Designing a minibinder for an AraC-like DNA-binding protein

The site on this bacterial AraC-like DNA-binding protein poses a problem of mixed chemistry. Its helices present aromatic and aliphatic side chains alongside a histidine and an arginine, and a nearby loop adds a glutamate. A binder has to cover the nonpolar surface while accommodating polar groups that would otherwise be satisfied by water.

The target sequence is: MEWLKQLNTAVNYIEEHLTDTIDMEKMAQIAHCSVFHFQRMFSYLAEVPLSEYIRRRKMTRAAFDLQNGNEKVIDIALKYGYESPTAFNRAFQSVHGIAPSIAKQSGIILKAFPPICFQ

The starting design, an 80-residue minibinder that meets the target with two helices, is: SLAAIERTGLKIERLGRQLREANRGLQAAVEAYRAGEISREEFERRARRFRRRLRKLLRKLSKAIEKLFRLEDEELRARQ

Predicted starting complex, target first:
Amino acid sequence: MEWLKQLNTAVNYIEEHLTDTIDMEKMAQIAHCSVFHFQRMFSYLAEVPLSEYIRRRKMTRAAFDLQNGNEKVIDIALKYGYESPTAFNRAFQSVHGIAPSIAKQSGIILKAFPPICFQ
Amino acid sequence: SLAAIERTGLKIERLGRQLREANRGLQAAVEAYRAGEISREEFERRARRFRRRLRKLLRKLSKAIEKLFRLEDEELRARQ
Repeated sequence: MEWLKQLNTAVNYIEEHLTDTIDMEKMAQIAHCSVFHFQRMFSYLAEVPLSEYIRRRKMTRAAFDLQNGNEKVIDIALKYGYESPTAFNRAFQSVHGIAPSIAKQSGIILKAFPPICFQ
Repeated sequence: SLAAIERTGLKIERLGRQLREANRGLQAAVEAYRAGEISREEFERRARRFRRRLRKLLRKLSKAIEKLFRLEDEELRARQ
């Protein structure tokens, strides 16, 4: 169905821009609806608000970056659009239940929030 | 009305869950076939059943989403 392809393309757009600015109007244009309608539809389909979905995706990728690279926490925070380490730490702890510095430690297993696909 | 919006949103949630369940069923049939647990004939029967259900769910979901958008537009205009 064309509608379903457009929705998935919009979700893929979000995924491709987690490390830069997500243009909400561009996302909605891809889905052929308003930003308001996209957010309402998404909240019912995904059972989570769009903003929370994005936050969970950013924190999941951030956890991967922390555990599989040598980037400093402050640089990862900036990469995902957090203006301060304090804001990043708060979001990370909210999603993962532990601080980013602890997540870097060997043997720590974190829950992943995978990208959504509507098939 | 606000009540109609809520009812339609809940319908969308239910349809979304059913869609995910049907998709998992199709994937389970694929896995069973690849593992040699079911015949090609049995796989094709299950796949046809799940694909038919998925098409029905997608049609219902499309209608419910269109209804939600219409109801929300009407409510927004009433508040301006």

All structures and outcomes here are computed predictions, and none has been tested by experiment. Each candidate is made from the working design, meaning the best so far, and is compared with it.

The first candidate carries G16M, in helix 1, and predicted affinity falls sharply. The binder's Gly16 has no steady contact with the target, yet with methionine there the complex cannot be modelled with confidence. Glycine has only a hydrogen for a side chain, so a reasonable inference is that this position offers little room for a long one.

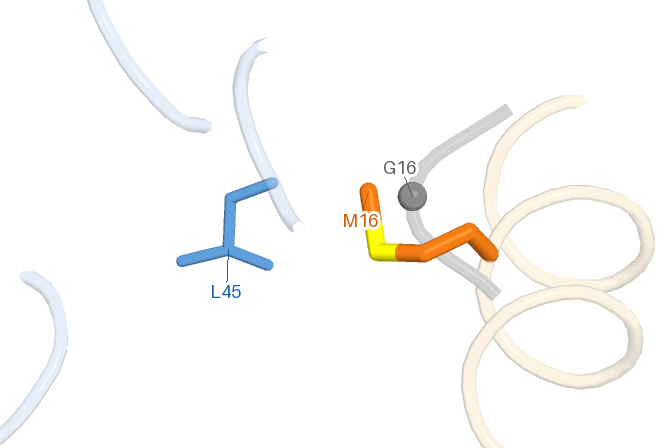
G16M is shown near target Leu45, with the old side chain in gray, the new one in orange and the target in blue. The close-ups each come from a single predicted structure, whose polar contacts are dashed; a bond that most other predictions lack is treated as absent in the text.

With R59I, in helix 2, predicted affinity falls steeply. The binder's Arg59 only grazes target Met1, and the isoleucine variant has no reliable placement. So slight a contact does not explain the loss, although exchanging a charged, helix-friendly residue for a branched, nonpolar one may disturb the binder itself.

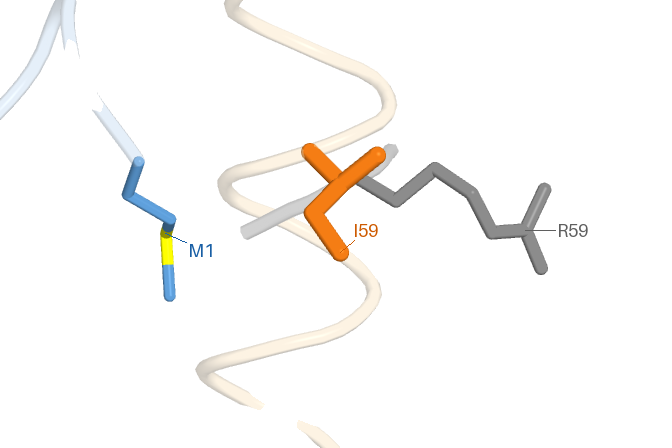
R59I is shown beside target Met1.

The change D73T, toward the end of helix 2, brings a large fall in predicted affinity. The binder's Asp73 forms a hydrogen bond with target His37, whereas threonine leaves the binding mode uncertain. Its neutral hydroxyl is probably a poor substitute for a carboxylate as the histidine's partner.

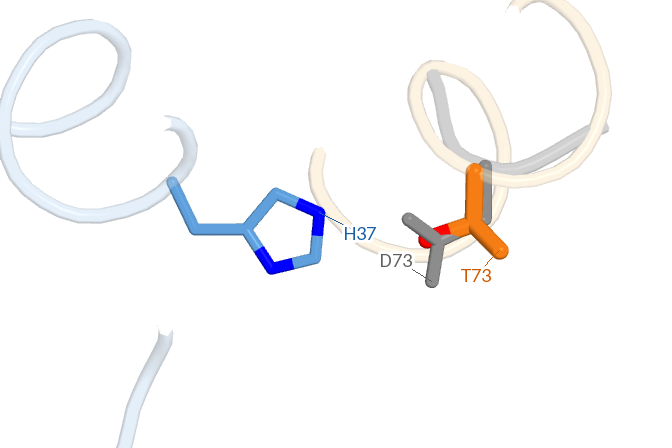
D73T is shown with target His37, the variant overlaid on the earlier design's pose.

The next candidate combines I5A+I65W, and predicted affinity falls far. Ile5, in binder helix 1, only brushes target Arg40 and Tyr44, while Ile65, in helix 2, rests against target Trp3 and Met41. No dependable complex emerges for the variant. Tryptophan may be too bulky for the space isoleucine fills, but the effects of the two changes cannot be separated.

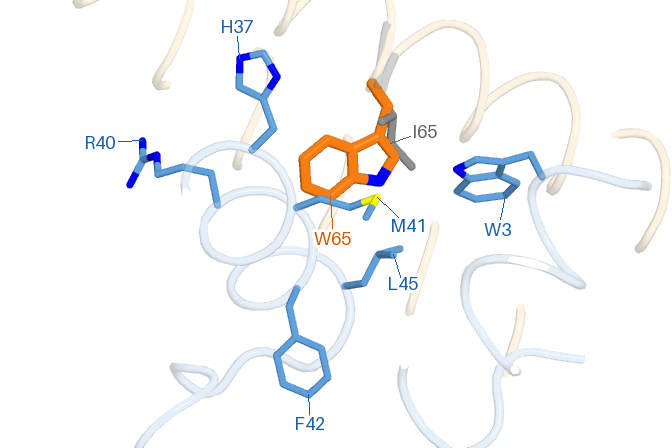
I65W is overlaid on the earlier design's pose among target Trp3, His37, Arg40, Met41, Phe42 and Leu45.

For F69M+E72D, both in helix 2, the fall in predicted affinity is large. The binder's Phe69 lies against target Cys33, His37 and Met41, and its Glu72 touches target Phe36 and forms a salt bridge with Arg40. The variant cannot be placed with confidence. Methionine gives up a flat, rigid ring, and aspartate holds the same charge on a shorter arm, so either change could be responsible.

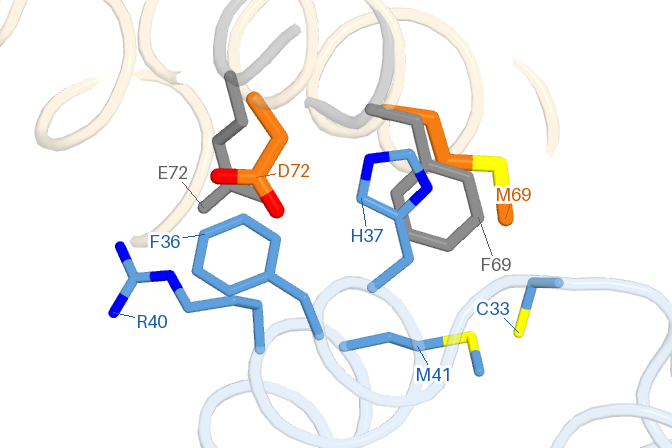
F69M+E72D is overlaid on the earlier design's pose beside target Cys33, Phe36, His37, Arg40 and Met41.

With E13Q, in helix 1, predicted affinity rises sharply. The binder's Glu13 leans on target Tyr44 but holds a negative charge close to target Glu47. Glutamine is nearly the same size and neutral, and it settles against Glu47 itself. Relief of charge repulsion is the likely reason, especially as Glu47 is the salt-bridge partner of the binder's Arg17 and Arg20. This candidate becomes the working design.

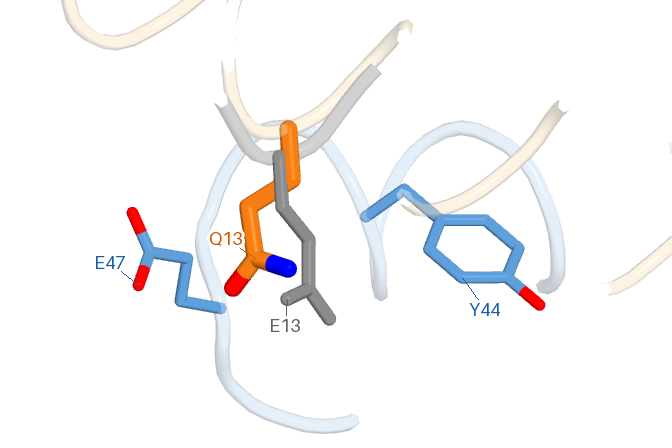
E13Q is shown with target Tyr44 and Glu47.

The change I65A makes predicted affinity fall steeply. The binder's Ile65 reaches both Trp3 and Met41 of the target, while alanine reaches only Met41. Elsewhere, binder Ile12 picks up Met41, and binder Phe69 loses target Cys33. A methyl group appears too small to fill this nonpolar space, and the new contact does not make up for it.

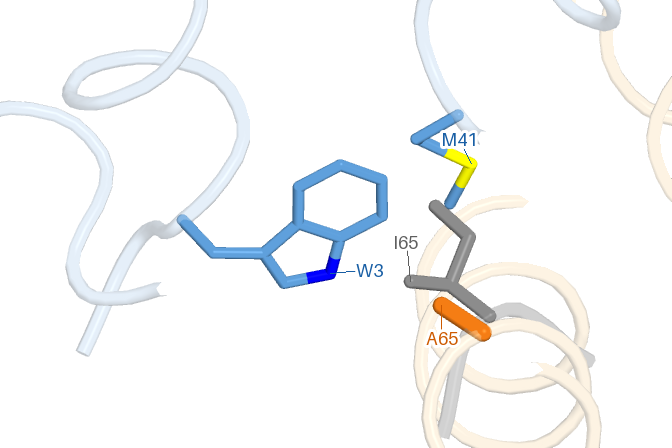
I65A is shown with target Trp3 and Met41.

With S62E, in helix 2, predicted affinity is essentially unchanged. The binder's Ser62 sits against target Trp3, and glutamate keeps that contact while adding a hydrogen bond to it. The bond may do no more than repay the cost of taking both groups away from water. The working design keeps serine.

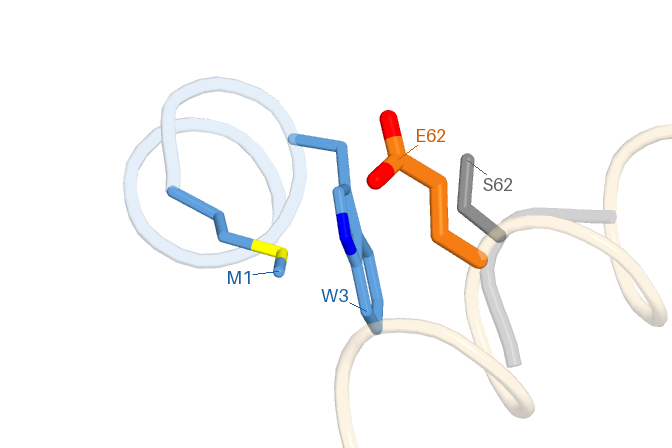
S62E is shown with target Met1 and Trp3.

When D73T is made in the design carrying Gln13, predicted affinity falls. The hydrogen bond from binder Asp73 to target His37 gives way to a glancing touch from threonine, and binder Leu19 loses contact with target Gln119. The change is unfavorable in both backgrounds, which supports the idea that this hydrogen bond matters.

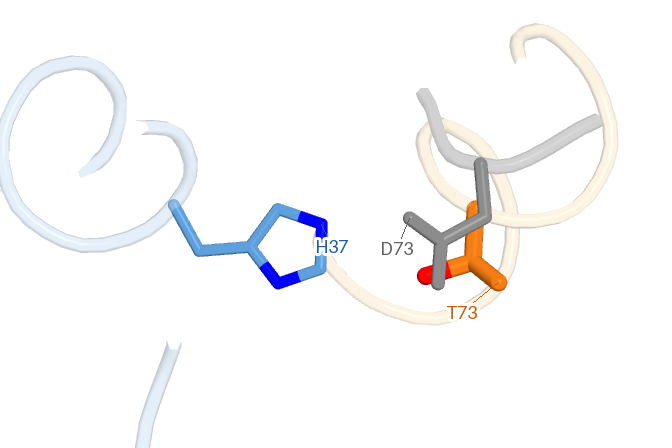
D73T is shown beside target His37.

Predicted affinity falls greatly with I5Y+D73Y. These changes put large aromatic rings in place of the binder's marginal Ile5 and of Asp73, the partner of target His37, and no trustworthy arrangement of the two proteins results. Loss of the aspartate may contribute, but this pair alone cannot show how the cost is divided.

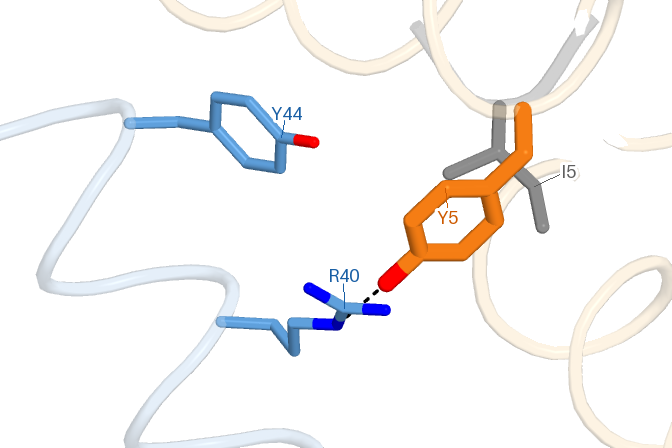
I5Y is shown with target Arg40 and Tyr44.

Made alone, I5Y produces a large fall in predicted affinity. Where the binder's isoleucine skims target Arg40 and Tyr44, tyrosine lies against Arg40. Binder Ser62 gains a hydrogen bond to target Trp3, and binder Glu72 gains packing and a hydrogen bond with target His37, while binder Leu19 loses target Gln119. These contacts do not readily explain the result, and they show that added interactions need not improve a design.

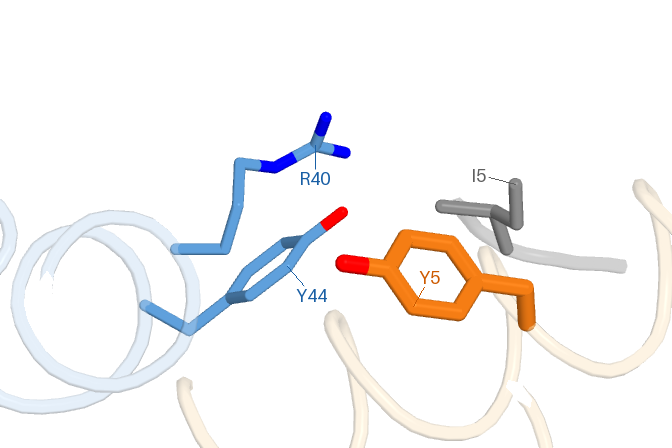
I5Y is shown beside target Arg40 and Tyr44.

The candidate with F69L falls far in predicted affinity. The binder's phenylalanine spans target Cys33, His37 and Met41, but with leucine the complex is no longer modelled reliably. Since leucine is also nonpolar, hydrophobic character alone seems insufficient, and the breadth and flatness of the ring probably matter.

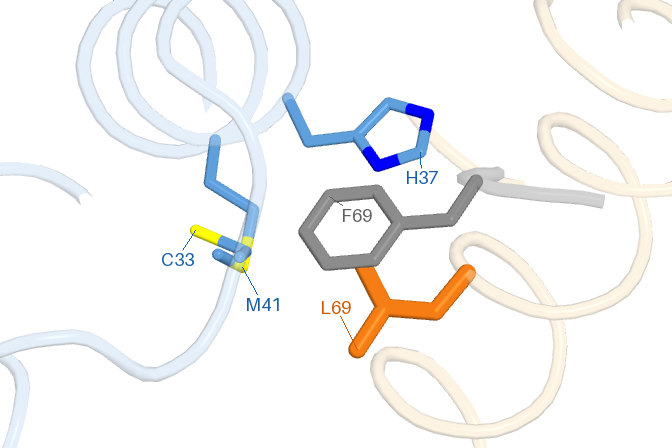
F69L is shown with target Cys33, His37 and Met41.

The change S62T leaves predicted affinity about level. Threonine preserves serine's contact with target Trp3 and adds a hydrogen bond to it, as glutamate does. Two quite different side chains thus make this bond without a clear benefit, suggesting a tolerant position. Serine stays in the working design.

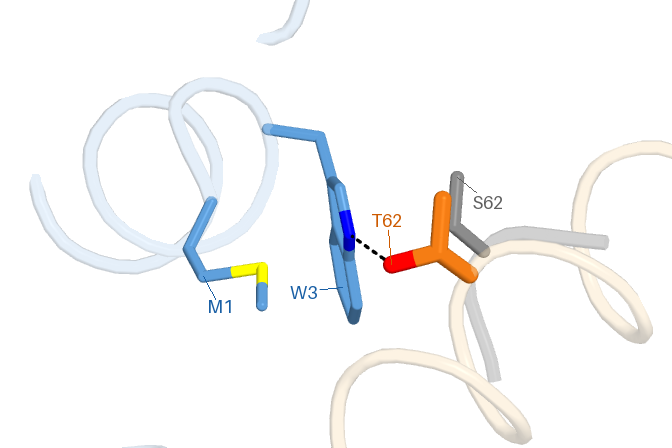
S62T is shown with target Met1 and Trp3.

With L58R, in helix 2, predicted affinity rises. In the working design, Leu58 contacts target Leu4. Arginine retains that contact, also meets target Met1, and forms a hydrogen bond with the backbone of target Gln119. Its long aliphatic stem probably does the leucine's job while its charged tip reaches a polar partner. The working design now carries E13Q+L58R.

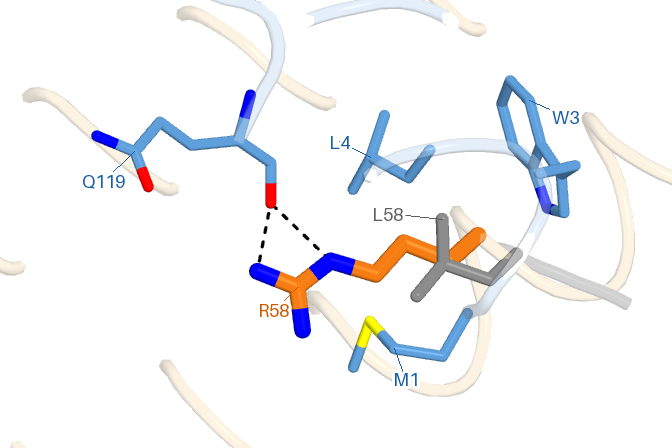
L58R is shown with target Met1, Trp3, Leu4 and Gln119.

For G16M+F69M, predicted affinity falls sharply. Binder Gly16 is now in faint contact with target Leu45, and methionine presses against that residue. Binder Met69 keeps the phenylalanine's partners, target Cys33, His37 and Met41. Along binder helix 1, Gln13 gains target Tyr44, but Arg17 loses its packing against target Glu47, Arg20 its hydrogen bond to the target's Leu45 backbone, and Asn23 its contact with target Gln119. The pattern suggests that Met16 wedges the helix away, consistent with G16M alone, although F69M may share the cost.

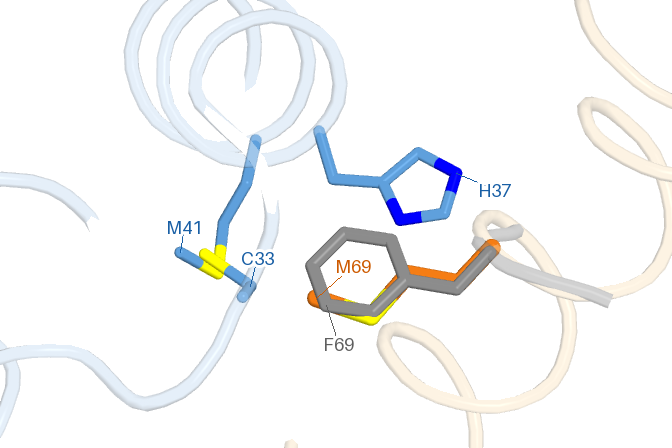
F69M is shown with target Cys33, His37 and Met41.

Predicted affinity holds steady with Q13S. Like the binder's glutamine, serine touches target Glu47, and it adds a hydrogen bond to the backbone of target Tyr44. That two neutral residues of different length do about equally well suggests that the earlier gain at this position comes mainly from removing the negative charge. Gln13 is retained.

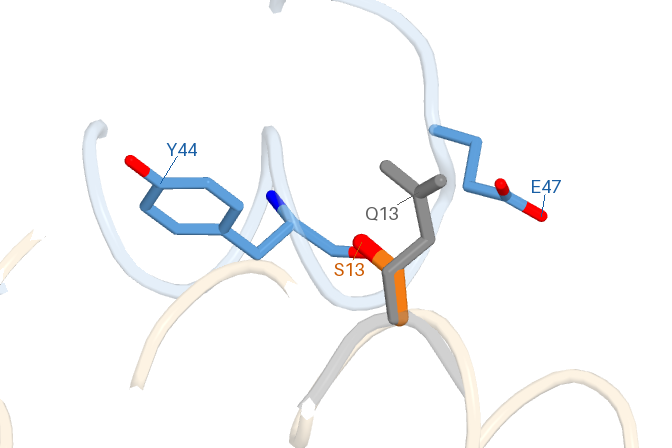
Q13S is shown with target Tyr44 and Glu47.

The candidate N23S+L54M alters both helices, and predicted affinity rises. Binder Ser23 lies against target Gln119 as asparagine does, and binder Met54, like leucine, only just reaches the same residue. The contacts therefore do not explain the gain, and neither change can be credited alone. Both are carried forward.

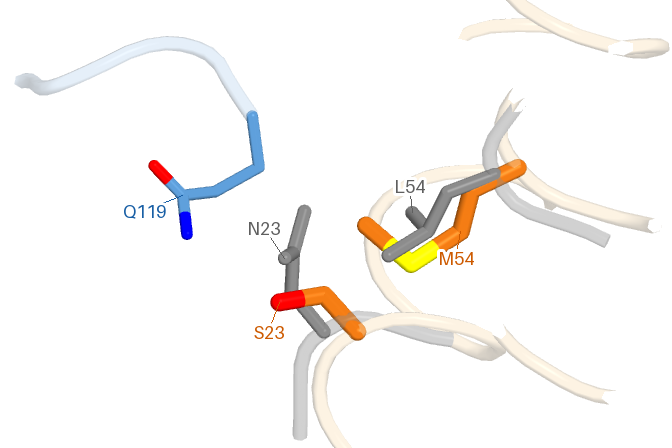
N23S+L54M is shown with target Gln119.

The best design overall carries E13Q+N23S+L54M+L58R. Its predicted affinity is far above that of the starting design, and its interface is modelled with confidence.

Its sequence is: SLAAIERTGLKIQRLGRQLREASRGLQAAVEAYRAGEISREEFERRARRFRRRMRKLRRKLSKAIEKLFRLEDEELRARQ

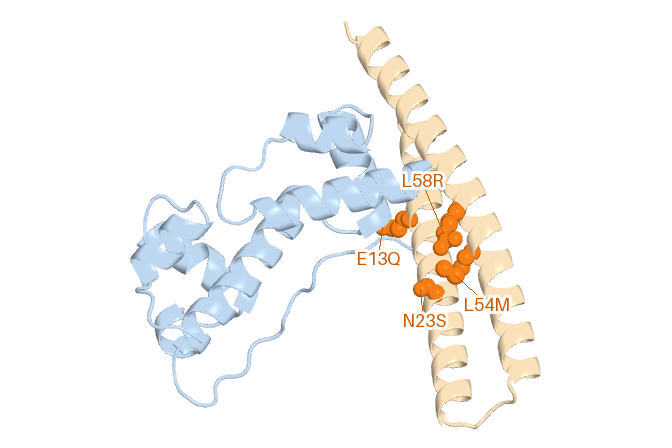
The whole final complex is shown with the target in pale blue, the binder in pale orange and the side chains that differ from the start as orange spheres.

For this target, the predictions favor a closely fitted nonpolar center. The binder's Ile12, Leu61 and Leu68 together cover target Trp3, Tyr44 and Leu45, though their role rests on modelled contacts alone. Binder position 65 suits a medium-sized hydrophobic side chain such as isoleucine, against target Trp3 and Met41. Position 69 suits a phenylalanine ring across target Cys33, His37 and Met41, and position 16 is best left as glycine.

Around that center, the predictions favor complementary polar groups. Target Glu47 is met by binder Arg17 and Arg20, with a neutral glutamine or serine at position 13. Target Arg40 and His37 are met by the carboxylates of binder Glu72 and Asp73. Near target Gln119, the preferred binder residues are Arg58 and the pair Ser23 and Met54, while position 62 accepts serine, threonine or glutamate. The binder choices to avoid are a negative charge at 13, methionine at 16, tyrosine at 5, isoleucine at 59, alanine at 65, leucine at 69 and threonine at 73. An extra hydrogen bond is not by itself a reason to expect tighter binding.